Interviewer: The target is a DUF4258 domain-containing protein from the Patescibacteria group, possibly just one domain of it.

Its sequence is: MFRIPKNDAKYHWTNHVVRKMLFYGLSPDRVKRIIRSPKRVEKGIVPETIAVMQPAGTKQRPYEIWSMYSKRGQKKIIITAWRYPGISPIRDEIPIPADIISELKSEGILK

The starting design, an 80-residue minibinder, is: DEEERKFEELRKKYKEIVERMIRMIREGASEEEVEKFIDEALKELKEVAERIGLEKLYELMAKLIRQNFKVERKRFRERQ

Folding the sequences together gives this model.
Amino acid sequence: MFRIPKNDAKYHWTNHVVRKMLFYGLSPDRVKRIIRSPKRVEKGIVPETIAVMQPAGTKQRPYEIWSMYSKRGQKKIIITAWRYPGISPIRDEIPIPADIISELKSEGILK
Amino acid sequence: DEEERKFEELRKKYKEIVERMIRMIREGASEEEVEKFIDEALKELKEVAERIGLEKLYELMAKLIRQNFKVERKRFRERQ
Repeated sequence: MFRIPKNDAKYHWTNHVVRKMLFYGLSPDRVKRIIRSPKRVEKGIVPETIAVMQPAGTKQRPYEIWSMYSKRGQKKIIITAWRYPGISPIRDEIPIPADIISELKSEGILK
Repeated sequence: DEEERKFEELRKKYKEIVERMIRMIREGASEEEVEKFIDEALKELKEVAERIGLEKLYELMAKLIRQNFKVERKRFRERQ
């Protein structure tokens, strides 16, 4: 069940990530689970950020769920989240949608 | 369950509004045309939210759609 995310001592939910969670149908609990138990951990595209992933879907229709966050002490600032269709190749770059990159630039989060 | 179905009904409408807004901007619709679409779409979203008891979620969705419009308008202007 989706609940409106609430900031607390452990998690801060940016407006950007909430827009993406509503767009992609991602609950706060699902995003927290990816962060706590990722199958893949990468450097994020913003300095001092971490990108994390869990596989999802079925064998016939696999996809991935990604989130990007930064740490401030014990608190995690959750910057964005998305679904990636299929299985992303293991490369230097994370499969972040170009639209998300552009949005983060327009919001001043990415230069 | 029933609460999940209510959420998904409203979320699908939210997603459709966002997709159409972005498409309108990308295809060159005027700022006034997009604003009019958003106003009409939010009125409809509000009516659905009231019917299914998710008014607080509507308030968040409306705020975020208007923020999204500002971001998308800025993105498009910067490409020109």

Where does it sit?

Designer: The site includes the target's loop residues M1, F2, I4 and G25, a helical stretch from N15 to Y24, and an acidic one from D99 to E107. The binder faces it with helices 1 and 3. All structures and binding effects here come from prediction, not laboratory measurement.

Interviewer: The first round changes the binder with E4->D, E19->L, L60->F and V71->Q. Is it likely to be stickier?

Designer: No, it's predicted to be much less sticky. F60 reaches more of the target, but its helix 3 neighbor L64 loses target N15 and V18, perhaps displaced by the ring. Q71 loses target E103, and the shorter D4 gives up a hydrogen bond to target M1. No single culprit is isolated.

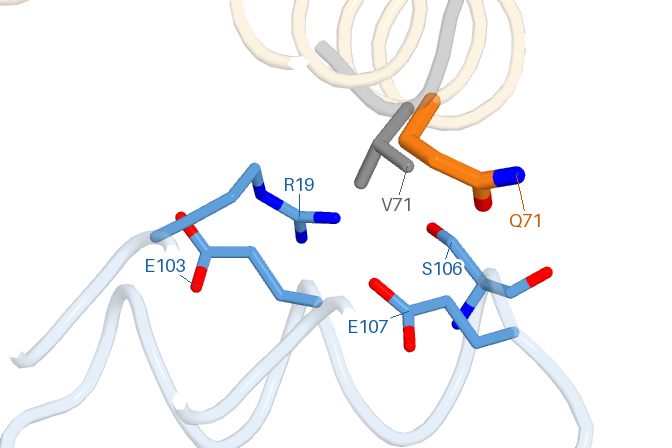
V71->Q near target R19, E103, S106 and E107, with the old side chain gray, the new one orange and target residues blue. These views use one predicted model apiece and draw its polar contacts as dashes; only those that persist from model to model count as bonds in the text.

Interviewer: Are Y14->W, K74->L and R75->A an upgrade?

Designer: No, a large predicted downgrade. On helix 1, W14 adds contact with target R19 and F23. Near the end of helix 3, though, L74 loses the hydrogen bond to target S106, and A75 trades packing along target D99, S102 and E103 for a backbone hydrogen bond. Those losses may outweigh the bigger ring.

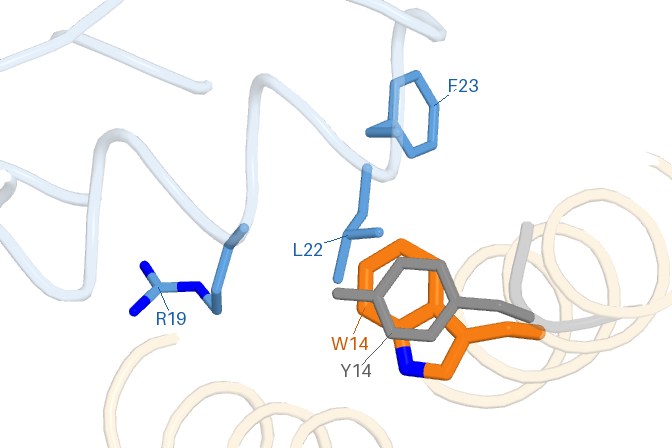
Y14->W beside target R19, L22 and F23.

Interviewer: With Y14->F and I22->K, is binding tightened or loosened?

Designer: Tightened, by the look of the prediction, so this becomes the running best. F14 keeps target L22 and adds F23. Further along helix 1, I22 had no steady contact, whereas K22 forms a salt bridge with target E103. A positive charge suits that acidic patch, though either substitution could be responsible.

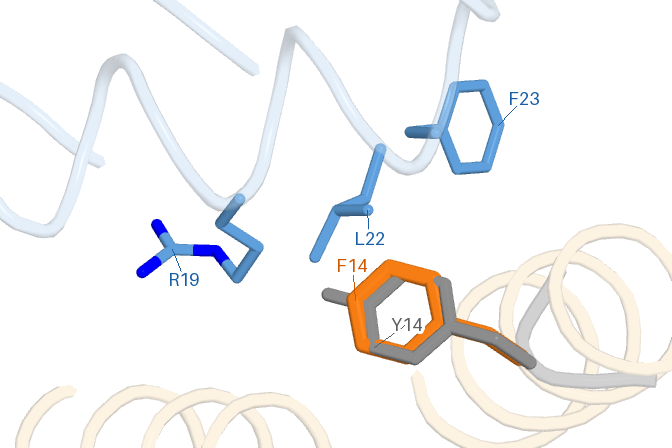
Y14->F beside target R19, L22 and F23.

Interviewer: Where does a variant with R11->H and V71->T stand?

Designer: Far behind the running best in predicted binding, with no reliable placement on the target. R11, on helix 1, was hydrogen bonding to the backbone of target L22 and F23, which histidine may be too short to do. Threonine also brings a hydroxyl to where V71 rested against target S106 and E107.

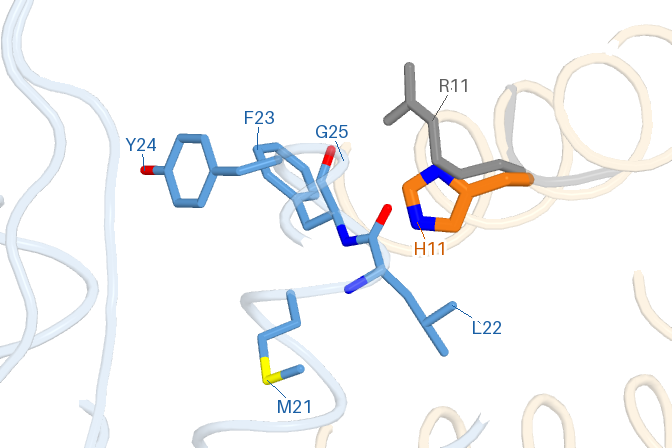
R11->H, overlaid on the earlier pose, near target M21, L22, F23, Y24 and G25.

Interviewer: Give me a call on E3->M, F14->I and R75->N: keep, cut or indifferent?

Designer: Cut; predicted binding worsens sharply, and the binder's position becomes uncertain. E3 and R75 only grazed the target, so I suspect the loss of F14's ring against target L22 and F23.

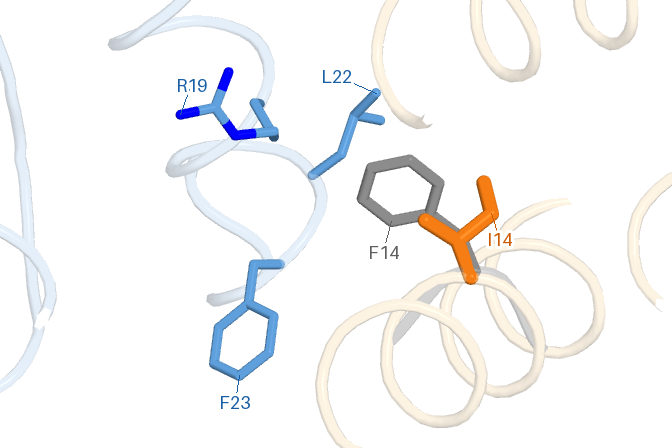
F14->I, overlaid on the earlier pose, near target R19, L22 and F23.

Interviewer: Would E3->L, K15->M, E19->L and N68->D make it stickier?

Designer: No, likely far less sticky. M15 and L19 still lie against target F23, while L3 has no steady contact. On helix 3, D68 gains a salt bridge with target R19 but sits near the like charge of target E103. These contacts don't explain so large a drop.

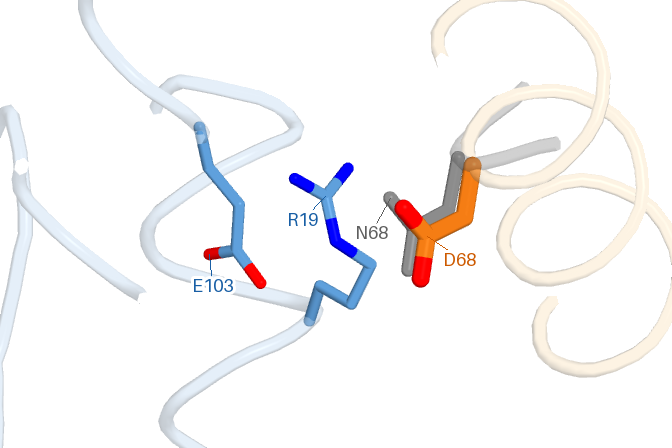
N68->D near target R19 and E103.

Interviewer: Do E3->Q and L64->K improve on the running best?

Designer: No, they're a steep predicted downgrade, with no trustworthy pose. L64 sits mid-helix 3 against target N15, V18 and R19. Lysine there would probably bury a positive charge beside that arginine, a likelier problem than changing the peripheral E3.

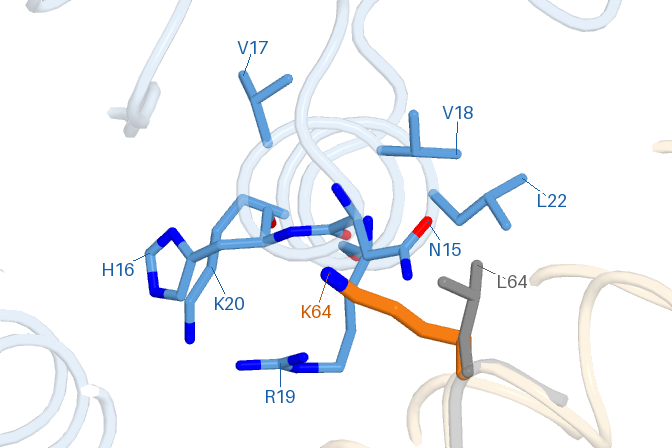
L64->K, overlaid on the earlier pose, near target N15 through K20 and L22.

Interviewer: Do K63->M, N68->D and R75->I, all on helix 3, tighten or loosen binding?

Designer: They tighten it in the prediction, giving a new running best. I75 settles against target S102, E103 and S106, which arginine only brushed. M63 still just grazes target N15, and D68 stays against target R19. The packing at 75 is a plausible cause, but isn't tested alone.

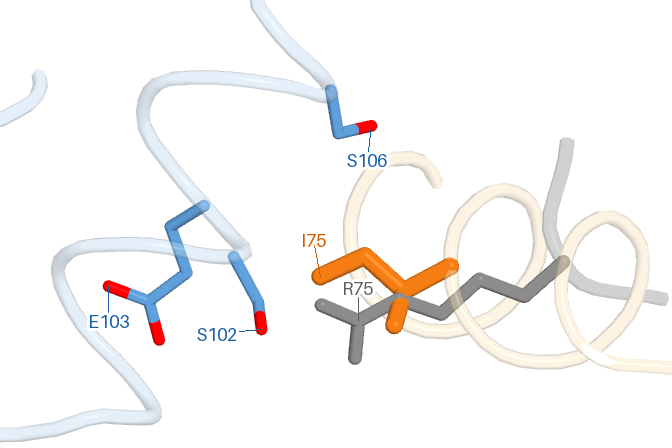
R75->I beside target S102, E103 and S106.

Interviewer: Where do M63->T and I75->L leave the design?

Designer: Far behind in predicted binding. L75 keeps target S102 and S106 but loses E103, and T63 loses the faint touch on target N15. Isoleucine's shape may fit better, or threonine, a poorer helix former than methionine, may unsettle helix 3.

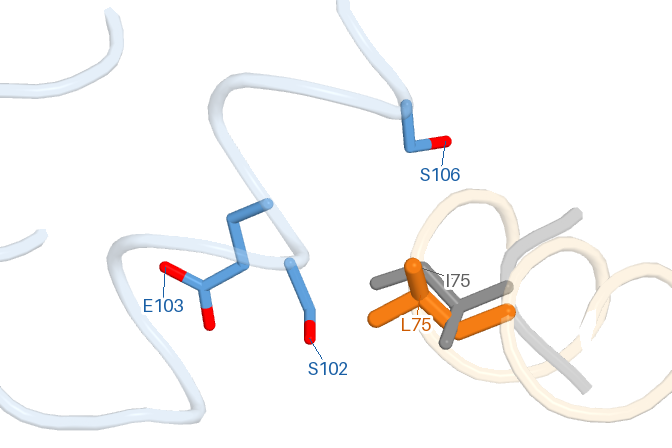
I75->L beside target S102, E103 and S106.

Interviewer: What's your call on E19->L, Q67->E, V71->I and E72->Q?

Designer: Keep; predicted binding improves, and this is now the running best. E67 retains the hydrogen bond to target N15 and adds a salt bridge with target R19. Q72 replaces a likely repulsion from target E103 with a hydrogen bond. L19 stays on target F23, and I71 on E103 and E107. E19->L and N68->D both appeared in a losing round, so a group's result needn't apply to each member.

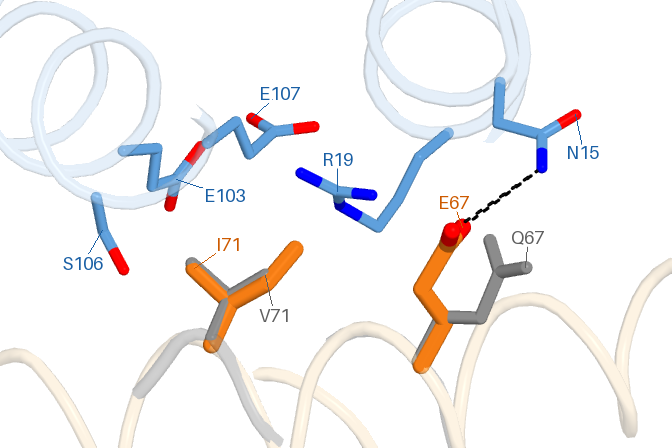
V71->I and Q67->E near target N15, R19, E103, S106 and E107.

Interviewer: Are E4->T and E67->Q likely to add stickiness?

Designer: No, it's likely unchanged, so the running best stays. T4 loses a marginal touch on target M1, and Q67 only skims target N15 and R19. The salt bridge at 67 appears dispensable.

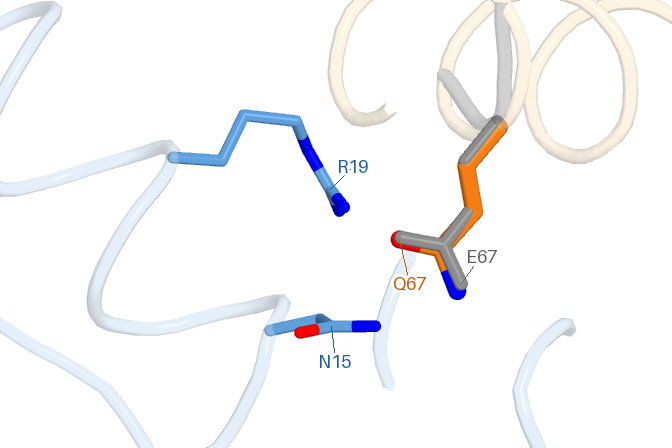
E67->Q beside target N15 and R19.

Interviewer: Is the set E3->R, E4->I, F7->E and M61->G an upgrade?

Designer: No, a major predicted downgrade. I4 picks up target M1 as R3 lets go of it. But F7, on helix 1, covered target F2 and L22, and M61, on helix 3, also met L22. Glutamate and glycine give up that packing, probably leaving a hydrophobic patch poorly covered. Glycine may weaken the helix too.

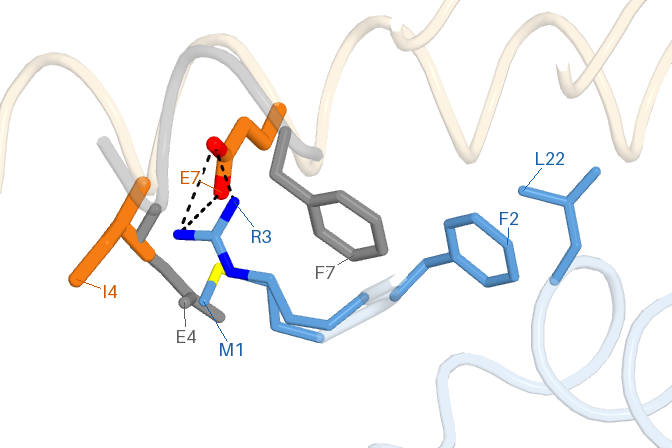
F7->E and E4->I near target M1, F2, R3 and L22.

Interviewer: With F14->Y and I52->V, is binding tighter or looser?

Designer: Seemingly neither, in the prediction. Y14 lies against target L22 and adds F23, while position 52, on helix 2, has no steady target contact either way. Both rings seem acceptable at 14.

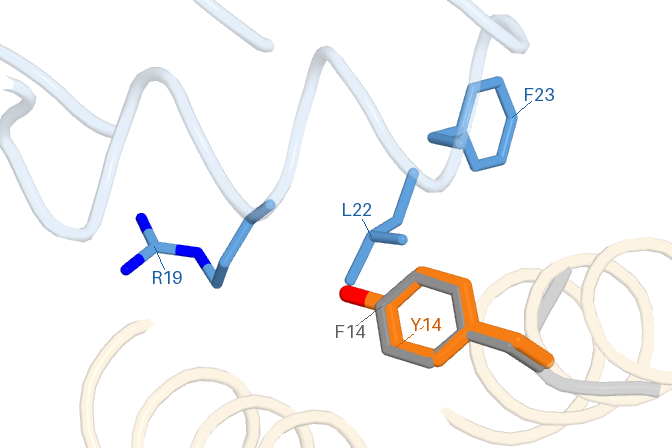
F14->Y beside target R19, L22 and F23.

Interviewer: How do E3->D, L64->I, E67->Y and I75->R compare with the running best?

Designer: Their predicted binding falls far behind. D3 keeps target M1, and Y67 gains a hydrogen bond to target E107 but leaves N15. I64 loses target N15 and V18, and R75 has no steady contact despite the acids nearby. Several losses along helix 3 probably add up.

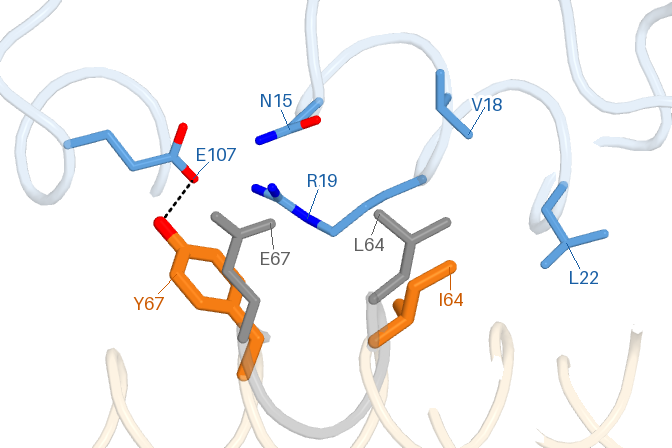
L64->I and E67->Y near target N15, V18, R19, L22 and E107.

Interviewer: Keep, cut or indifferent on L19->E and L64->V?

Designer: Indifferent; predicted binding is flat, so neither carries forward. E19 meets target F23 as leucine did. V64 loses target N15 and V18 but keeps R19 and gains L22, which binder L60 also reaches. That repacking may compensate for the smaller side chain.

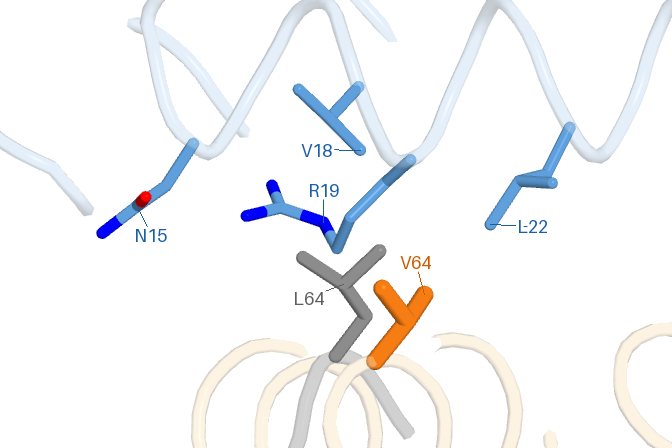
L64->V near target N15, V18, R19 and L22.

Interviewer: Would K56->E and E67->I make the binder stickier?

Designer: No, likely about the same. E56, early in helix 3, rests more fully against target I4, while I67 gives up the polar bonds to target N15 and R19. Again, those bonds look optional.

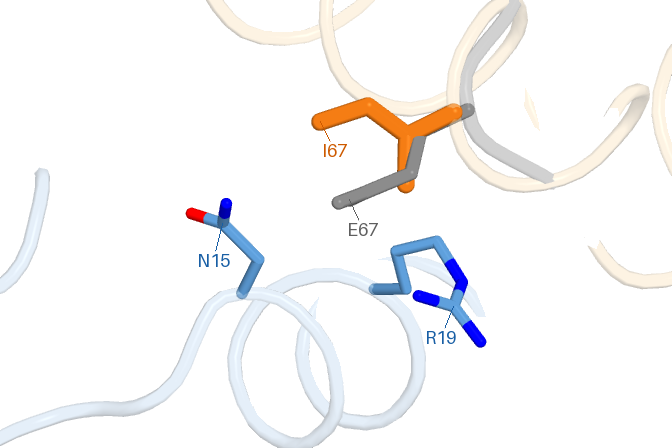
E67->I beside target N15 and R19.

Interviewer: Are L64->V and E67->R an upgrade?

Designer: No, a sideways move in predicted binding. V64 again shifts toward target L22. R67 loses the salt bridge with target R19 but keeps the hydrogen bond to N15. Even reversing the charge here seems tolerated.

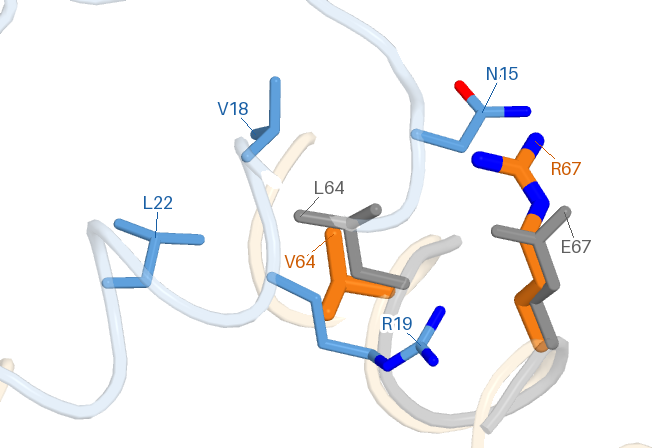
L64->V and E67->R near target N15, V18, R19 and L22.

Interviewer: Do E3->D, F14->Y, L57->R and R79->K tighten or loosen things?

Designer: Neither, as modelled. D3, Y14 and R57 keep target M1, L22 and I4 respectively, with arginine's long carbon chain perhaps standing in for leucine. At the tip of helix 3, K79 loses the hydrogen bond to target S102 without evident cost.

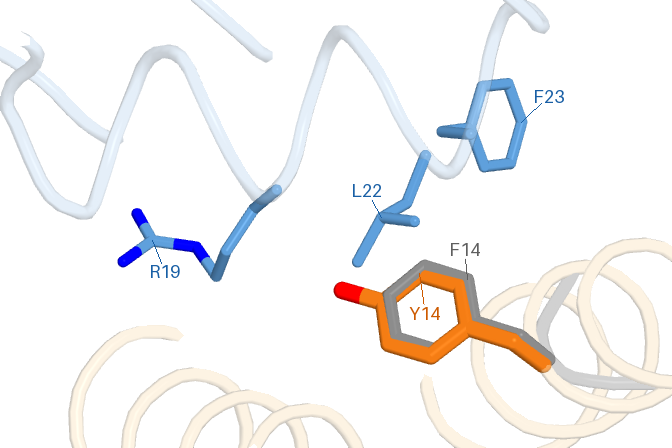
F14->Y near target R19, L22 and F23.

Interviewer: Where does a variant with E3->M and K22->I stand?

Designer: Level with the running best in predicted binding. M3 loses target M1, and I22 loses the salt bridges with target D99 and E103. It also removes a positive charge near target K20, which may offset that. K22 looks unnecessary in this design, whatever it contributed earlier.

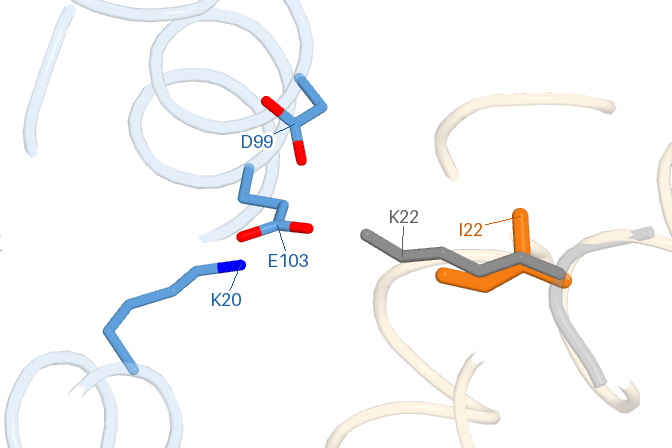
K22->I near target K20, D99 and E103.

Interviewer: So which design is best overall?

Designer: The one from round ten, predicted to bind far better than the start, with a confidently modelled interface. It carries Y14->F, E19->L, I22->K, K63->M, Q67->E, N68->D, V71->I, E72->Q and R75->I.

Its sequence is: DEEERKFEELRKKFKEIVLRMKRMIREGASEEEVEKFIDEALKELKEVAERIGLEKLYELMAMLIREDFKIQRKIFRERQ

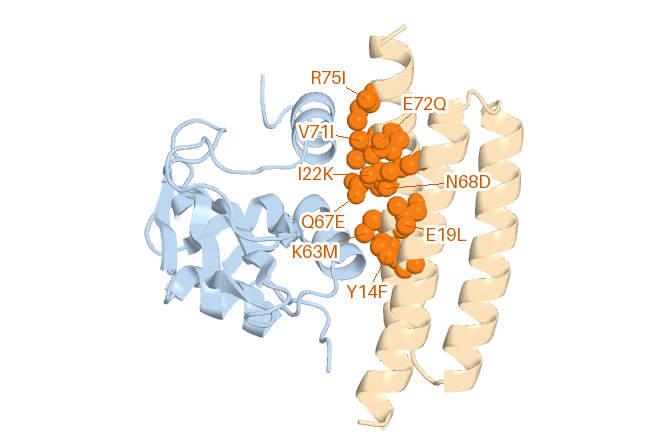
The final complex, with the target pale blue, the binder pale orange and side chains that differ from the start as orange spheres.

Interviewer: What does this target want from a binder?

Designer: The predictions favor hydrophobic cover for the target's F2, V18, L22 and F23. On the binder, that means F7, M61, phenylalanine or tyrosine at 14, and leucine at 64, where valine also passes. They favor keeping R11, which reaches the target's backbone.

Along the target's acidic helix, they favor binder I71 and I75 for packing, with neutral Q72 and K74 supplying hydrogen bonds. Binder D68 complements target R19, while positions 3, 19, 22 and 67 allow some variety, and individual salt bridges seem to matter less than packing.

They disfavor charge at binder positions 7 and 64, glycine at 61, histidine at 11, and polar replacements at 71. Those substitutions all came with others, so each warning remains an inference.